User: What is the target, and where does the nanobody sit?

Model: It is the ribosomal silencing factor RsfS from Aquificota. The site spans a helical patch rich in aromatics and leucines, plus nearby strands and loops. All structures and outcomes here are computed predictions, with no lab measurement.

User: The target sequence is METLEILKKIVEKAEEKKGEDIVALEIGKVSPIADYMIILSGSVPVHTRAICDNIIAGLKEYGVIPQHLEGYNEGRWIAIDYGDIMVNIFLPEIRDYYKLEWLWSDAPRVELDYKAAES

The starting nanobody is QVQLVESGGGVVQPGRSLRLSCAASGFTYSYSFMGWYRQAPGKQRELVASISEETGGTNYADSVKGRFTISRDNSKNTMYLQMNSLKPEDTAVYYCAKMEFYKGMLPDEYWGQGTQVTVSS

The two are predicted to dock like this:
């Protein structure tokens, strides 16, 4: 599976569980840390965990397994490391506190089919 | 080890300007930003301006956009916040911060001690 196809699948699985304000940044243009970073919100910890679970389960069907998972138990900021793609699932107040997008505001945004009208 | 020291706070009338300074020491780390957070009484600390260590890109909260300007003098390893057209709503303790991000890990946060800005007649 190509990296962009994996990215699109991640967004699809987040949408299935009502992930909010989904942003994908092509950070590979400005950083060697990863090719893409996905940032989204869930309203409460049970919601962020449900989004995380659906992403992981959905990608497992294609043999794509995370290398690392952080923050799952607390559900305030869940980070899923897929190597070339980093996924970040925040409570809204935690997302606003860290402003992770501001680190790579110069990176191109990936046009997402479901989010084209909102970006 | 990263150390941050703020200066430049004070009491000013509405419509006036202040410039905050943040002297930084320690090694630079490219996957990070430096920024200014503020905390008003009874409110949560909020990020109001940042400058990326990786790209030099700047960002602002909507409440300060057009009035505040963040900048950096790399020769002095000092970050500045120029605050123009100050309003009573800008009254807060202002903190210089550095956020160092890591792949698959929560960030390291470094904070100054804070400098009080009070805007009142």

Numbering runs sequentially along each chain. What do E54Q, M99L and M105R do in the binder?

Model: Binder E54 hydrogen-bonds to target S31 and W104, M99 rests on target Y98, and M105 has no steady partner. The mutant ranks higher and becomes the running best. Its new side chains only graze the target, but binder F33 and F101 gain packing against target W104, which may explain the improvement.

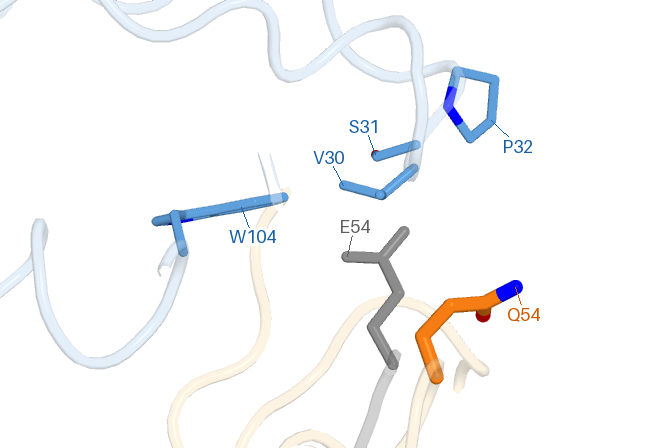
E54Q is shown with the old side chain gray, the new one orange, and target V30, S31, P32 and W104 blue. The close-ups each come from a single predicted structure, whose polar contacts are dashed; the description keeps to bonds found in a majority of the models.

User: What about F33M with K103Y?

Model: Binder F33 lies against target L103 and W104, while K103 touches target I33 and bonds to the G83 backbone. The pair is predicted to destabilize the complex greatly. Methionine trades target W104 for W102, and tyrosine meets I33 and M86 without the backbone bond. Either loss could matter.

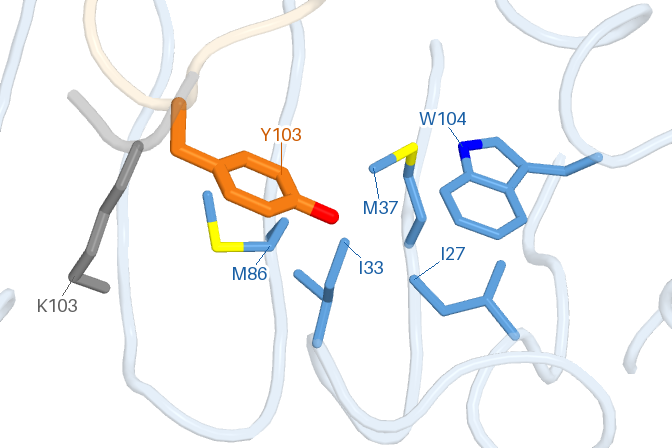
K103Y appears near target I33 and M86, with the old binder overlaid on the new pose.

User: And F33M with L99W and P107F?

Model: F33 covers target L103 and W104, L99 brushes target Y98 and L103, and P107 sits on target W77. This mutant ranks far lower. The pose shifts, and although tryptophan meets target Y98, M33 misses W104 and F107 finds no steady partner. Lost packing on target tryptophans probably outweighs the gain.

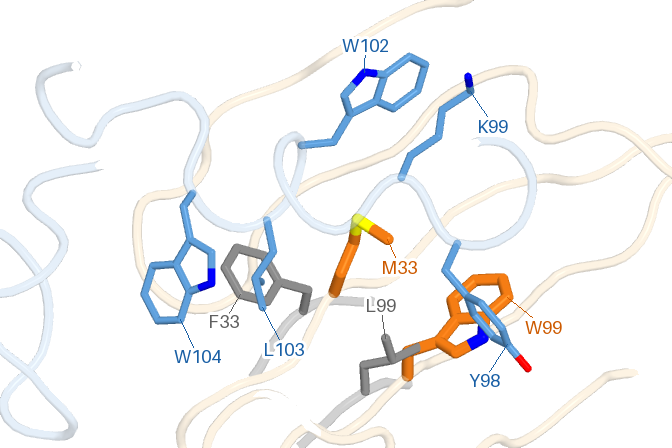
F33M and L99W are shown with target Y98, W102, L103 and W104.

User: How do N59D and F101T fare?

Model: N59 hydrogen-bonds to target S105 and the W102 backbone, and F101 nestles among target I33, M37, L100, L103 and W104. The substitutions are expected to hurt badly. Aspartate touches W102 but loses the bonds, and threonine, seemingly too small for that hydrophobic pocket, reaches only W104.

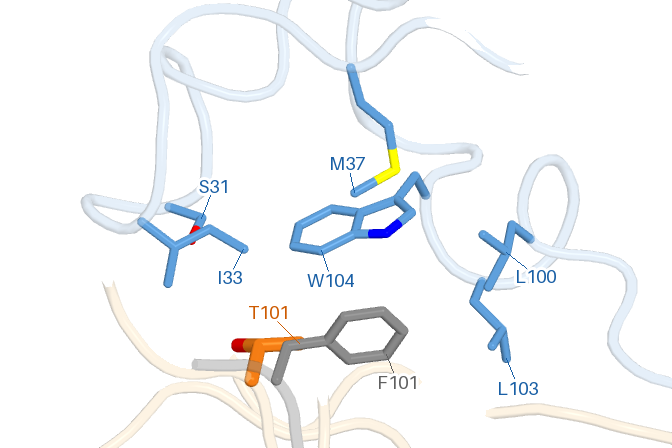
F101T is shown among target I33, M37, L100, L103 and W104.

User: What happens with Y31M, F33K and N59Y?

Model: Y31 leans on target S31 and P32, F33 on target L103 and W104, and N59 bonds to target W102 and S105. The mutant ranks far lower. It cannot be placed reliably, so its contacts are unknown, though burying lysine against hydrophobic residues is plausibly costly.

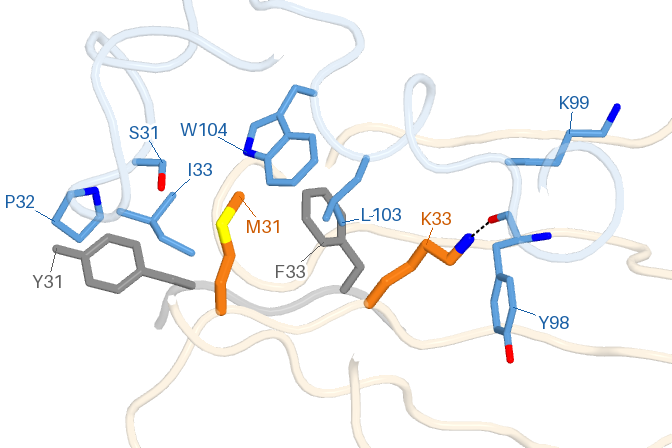
Y31M and F33K appear with target S31, P32, L103 and W104.

User: And F33K, T55R and G104L?

Model: F33 contacts target L103 and W104, T55 bonds to target D106, and G104 skims target H68, D81 and M86. A large destabilization of the complex is predicted. Again no dependable pose emerges, which casts suspicion on the shared F33K without isolating it.

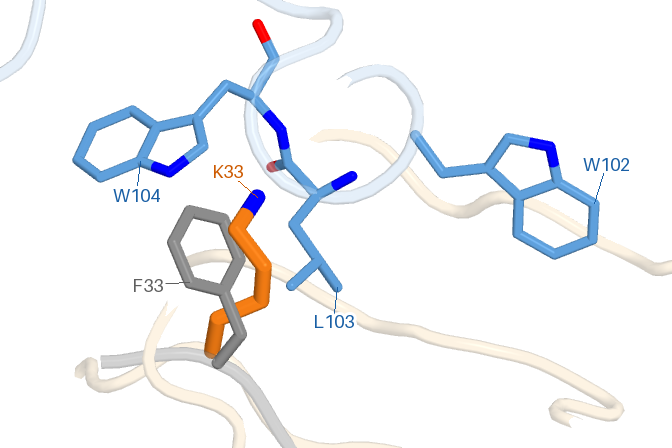
F33K is overlaid on the earlier pose beside target W102, L103 and W104.

User: What do Y31T and Y102S do?

Model: Y31 rests on target S31 and P32, while Y102 just reaches target I33. The pair is predicted to stabilize the complex and joins the running best. T31 hydrogen-bonds to target S31 and packs against it and W104, whereas S102 makes only faint contact. A small hydroxyl side chain may suit this polar edge of the pocket.

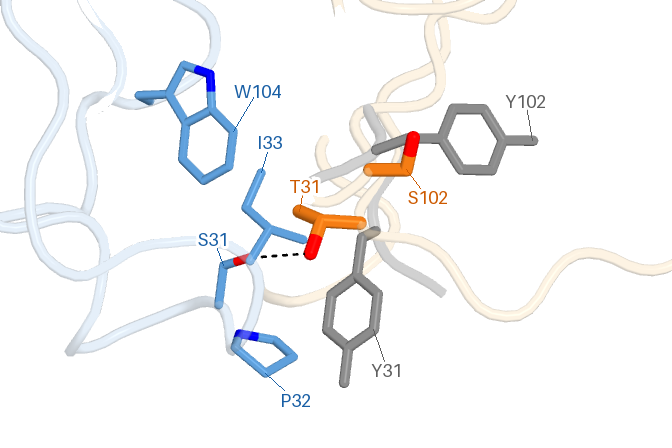
Y31T and Y102S are shown near target S31, P32, I33 and W104.

User: How about F33M with R105Q?

Model: F33 lies on target L103 and W104, and R105 hydrogen-bonds to target H68. This mutant ranks far lower. Glutamine loses that bond and merely grazes target E70. As in the earlier F33M mutants, binder positions 33 and 101 both lose target W104, suggesting that the phenylalanines pack cooperatively.

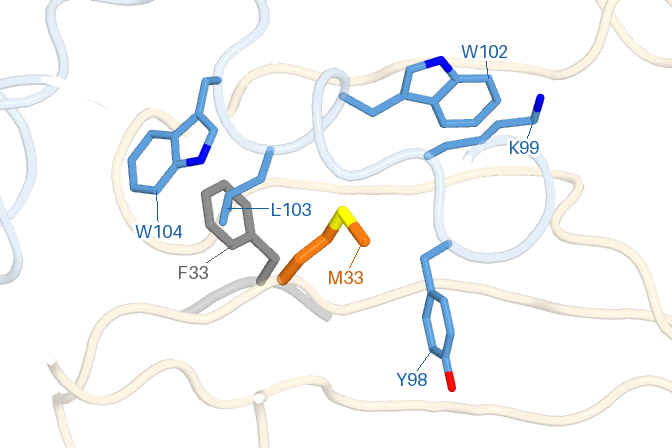
F33M appears beside target W102, L103 and W104.

User: What of S50Y, S102N and L106Y?

Model: S50 brushes target W102 and L103, and S102 brushes target I33. L106 packs against target E70, W77 and A79, its backbone bonding to E70. The combination is expected to hurt. Y50 presses on target L103, N102 stays peripheral, and Y106 adds a bond to the target's W77 backbone. These contacts do not explain the decline.

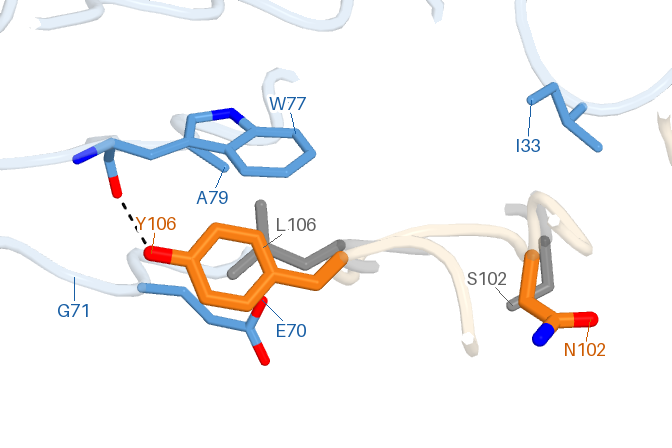
L106Y and S102N are shown with target I33, E70, W77 and A79.

User: And F101P, G104R and R105D?

Model: F101 meets target M37, L100 and W104, G104 skims target H68 and D81, and R105 bonds to that histidine. The mutant ranks far lower, with no trustworthy pose. Proline may empty the pocket and distort CDR3, while aspartate could repel the target's nearby acids.

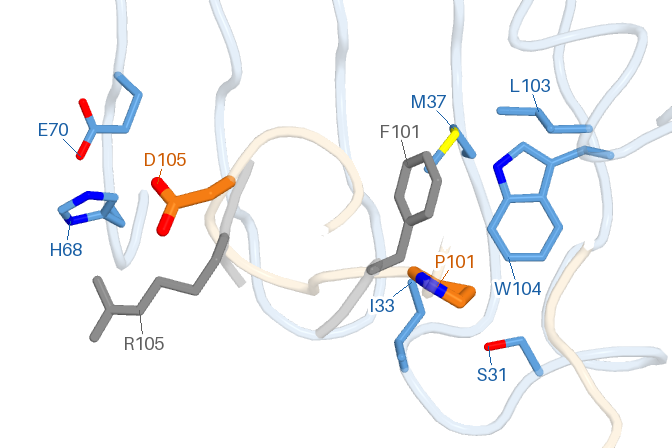
F101P and R105D appear with target M37, H68, E70 and W104.

User: What comes of F101Y with G104Y?

Model: F101 occupies the target's M37, L100 and W104 pocket, and G104 lightly touches target H68 and D81. The pair is expected to hurt greatly. Y101 exchanges target M37 for I33, and Y104 gains packing and a backbone bond to target H68. Perhaps the pocket resists a hydroxyl, or the loop needs glycine's flexibility.

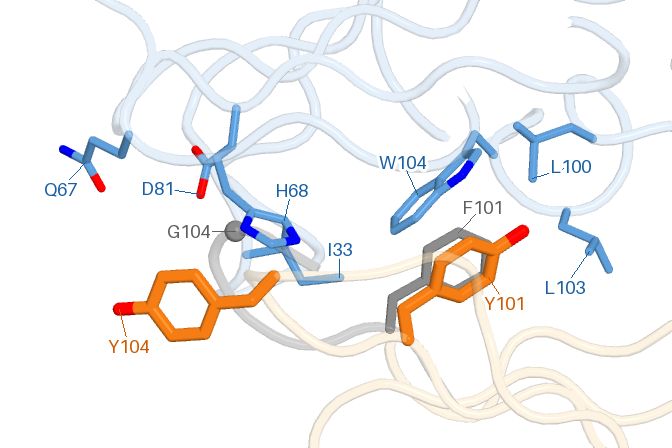
F101Y and G104Y are shown near target I33, H68, L100 and W104.

User: And G104L with L106I?

Model: G104 grazes target H68 and D81, while L106 lies across target E70, W77 and A79. These substitutions are predicted to destabilize the complex severely. Isoleucine keeps the old contacts, and L104 adds packing on target D81, G83 and M86. The contacts offer no explanation, but replacing glycine may strain the loop.

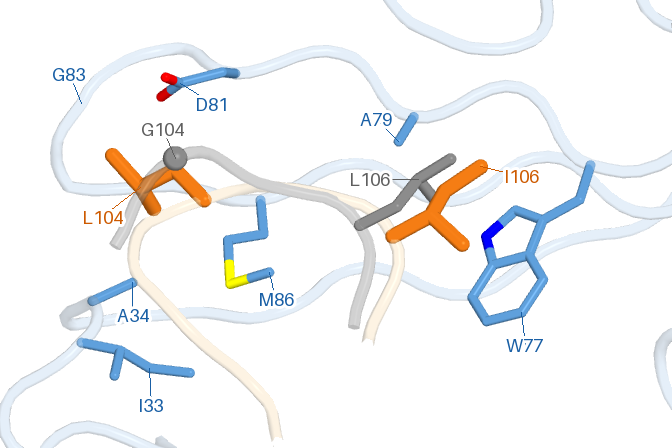
L106I and G104L appear with target W77, A79, D81, G83 and M86.

User: How do T31L, S50L and L106Y compare?

Model: T31 bonds to target S31 and touches W104, S50 skims target W102 and L103, and L106 covers target E70, W77 and A79. The mutant ranks far lower. L50 packs more closely and Y106 again bonds to the target's W77 backbone, but L31 meets only target P32. Losing threonine's contacts may contribute.

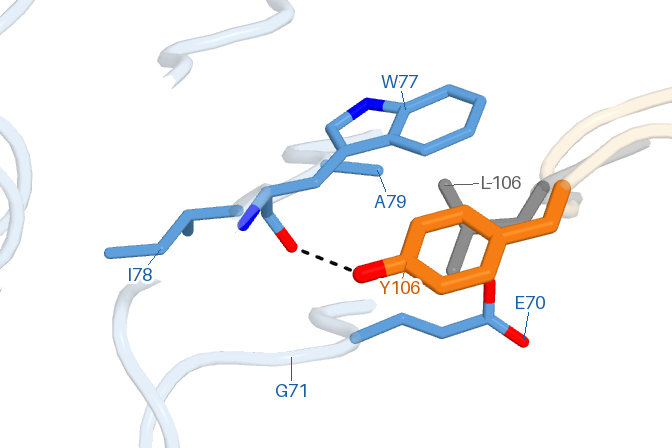
L106Y is shown beside target E70, W77 and A79.

User: What about K103Y, G104E and E109K?

Model: K103 brushes target I33, G83 and D84, G104 brushes target H68 and D81, and E109 hydrogen-bonds to target Y98. Together they are expected to hurt badly. K109 still touches that tyrosine without the bond, while Y103 and E104 make only light contact. The lost bond and an acid beside target D81 are both plausible costs.

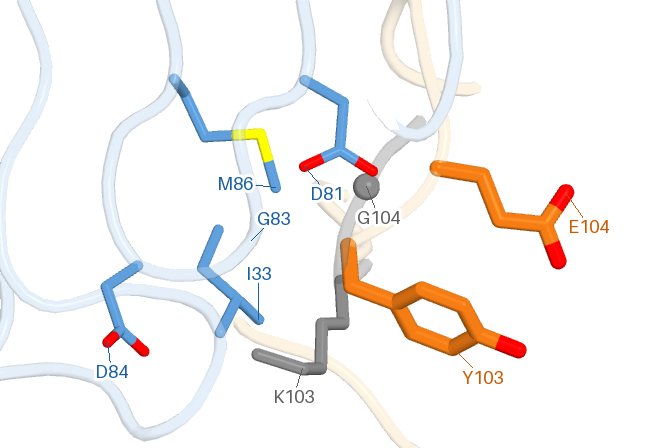
K103Y and G104E appear near target I33, D81, G83, D84 and M86.

User: And T55S with P107L?

Model: T55 bonds to target D106, and P107 rests on target W77. This mutant ranks far lower. Serine preserves threonine's contacts, but L107 has no steady partner, and binder T31 loses target S31. Proline's rigid ring may be holding CDR3 in shape.

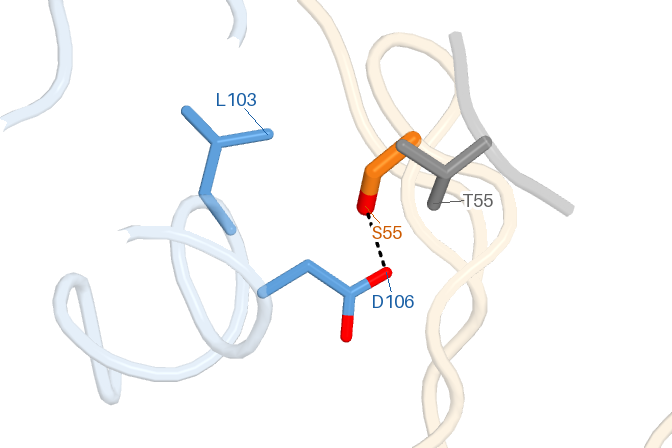
T55S is shown with target L103 and D106.

User: What do E100V and L106K do?

Model: E100 has no steady target contact, while L106 spans target E70, W77 and A79. The pair is predicted to stabilize the complex and enters the running best. V100 also lacks a partner, and K106 keeps leucine's contacts while bonding to the target's W77 backbone. Tyrosine made that bond too, so lysine's charge near target E70, or removal of the binder's acid, is a likelier reason.

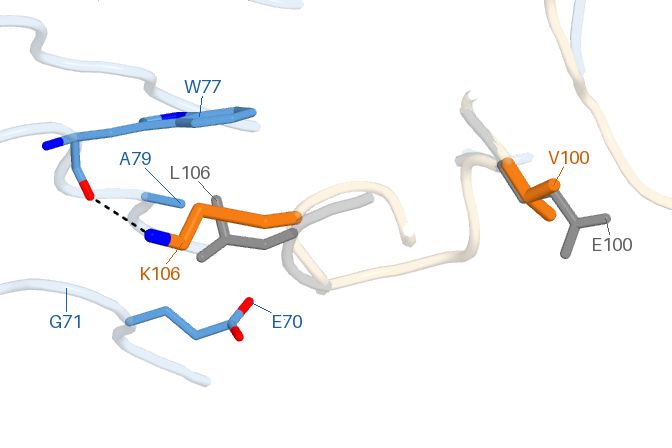
L106K and E100V appear with target E70, G71, W77 and A79.

User: How about F33I with G104M?

Model: F33 sits on target L103 and W104, and G104 skims target H68, E70, D81 and M86. The mutant ranks far lower. Isoleucine loses W104, and methionine packs against target A34, D81, I85 and M86, while binder K103 loses its bond to target G83. The missing ring and a disturbed loop could each be responsible.

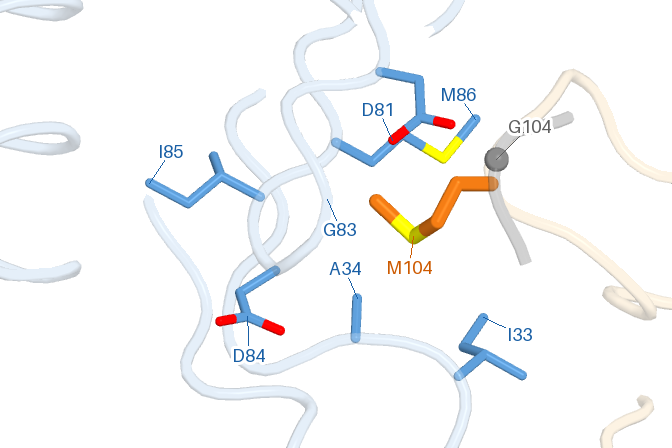
G104M is shown among target A34, D81, G83, I85 and M86.

User: Which design is best overall?

Model: The one carrying Y31T, E54Q, M99L, E100V, Y102S, M105R and L106K, which ranks far higher than the start. Its sequence is QVQLVESGGGVVQPGRSLRLSCAASGFTYSTSFMGWYRQAPGKQRELVASISEQTGGTNYADSVKGRFTISRDNSKNTMYLQMNSLKPEDTAVYYCAKLVFSKGRKPDEYWGQGTQVTVSS

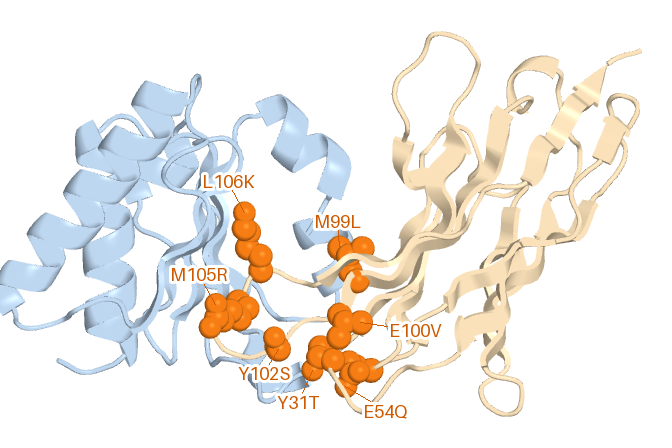
The whole complex shows the target pale blue and the binder pale orange, with side chains that differ from the start as orange spheres.

User: What does this target want from a binder?

Model: The predictions favor phenylalanines at binder positions 33 and 101, against the hydrophobic patch around target W104. Around them, they favor polar hydrogen-bonding side chains: binder T31, T55, N59, R105 and E109 pair with target S31, D106, S105, H68 and Y98, respectively. Binder K103 reaches the target's G83 backbone, positively charged K106 lies by target E70, and P107 sits on target W77. Framework Y37 and R45 cover target Y97, and L47 covers target K99 and W102.

No substitution appears alone, so individual roles are inferred. Still, the predictions argue against replacing either phenylalanine, G104 or P107 in the binder, enlarging S50, or giving up those hydrogen bonds, even for extra packing.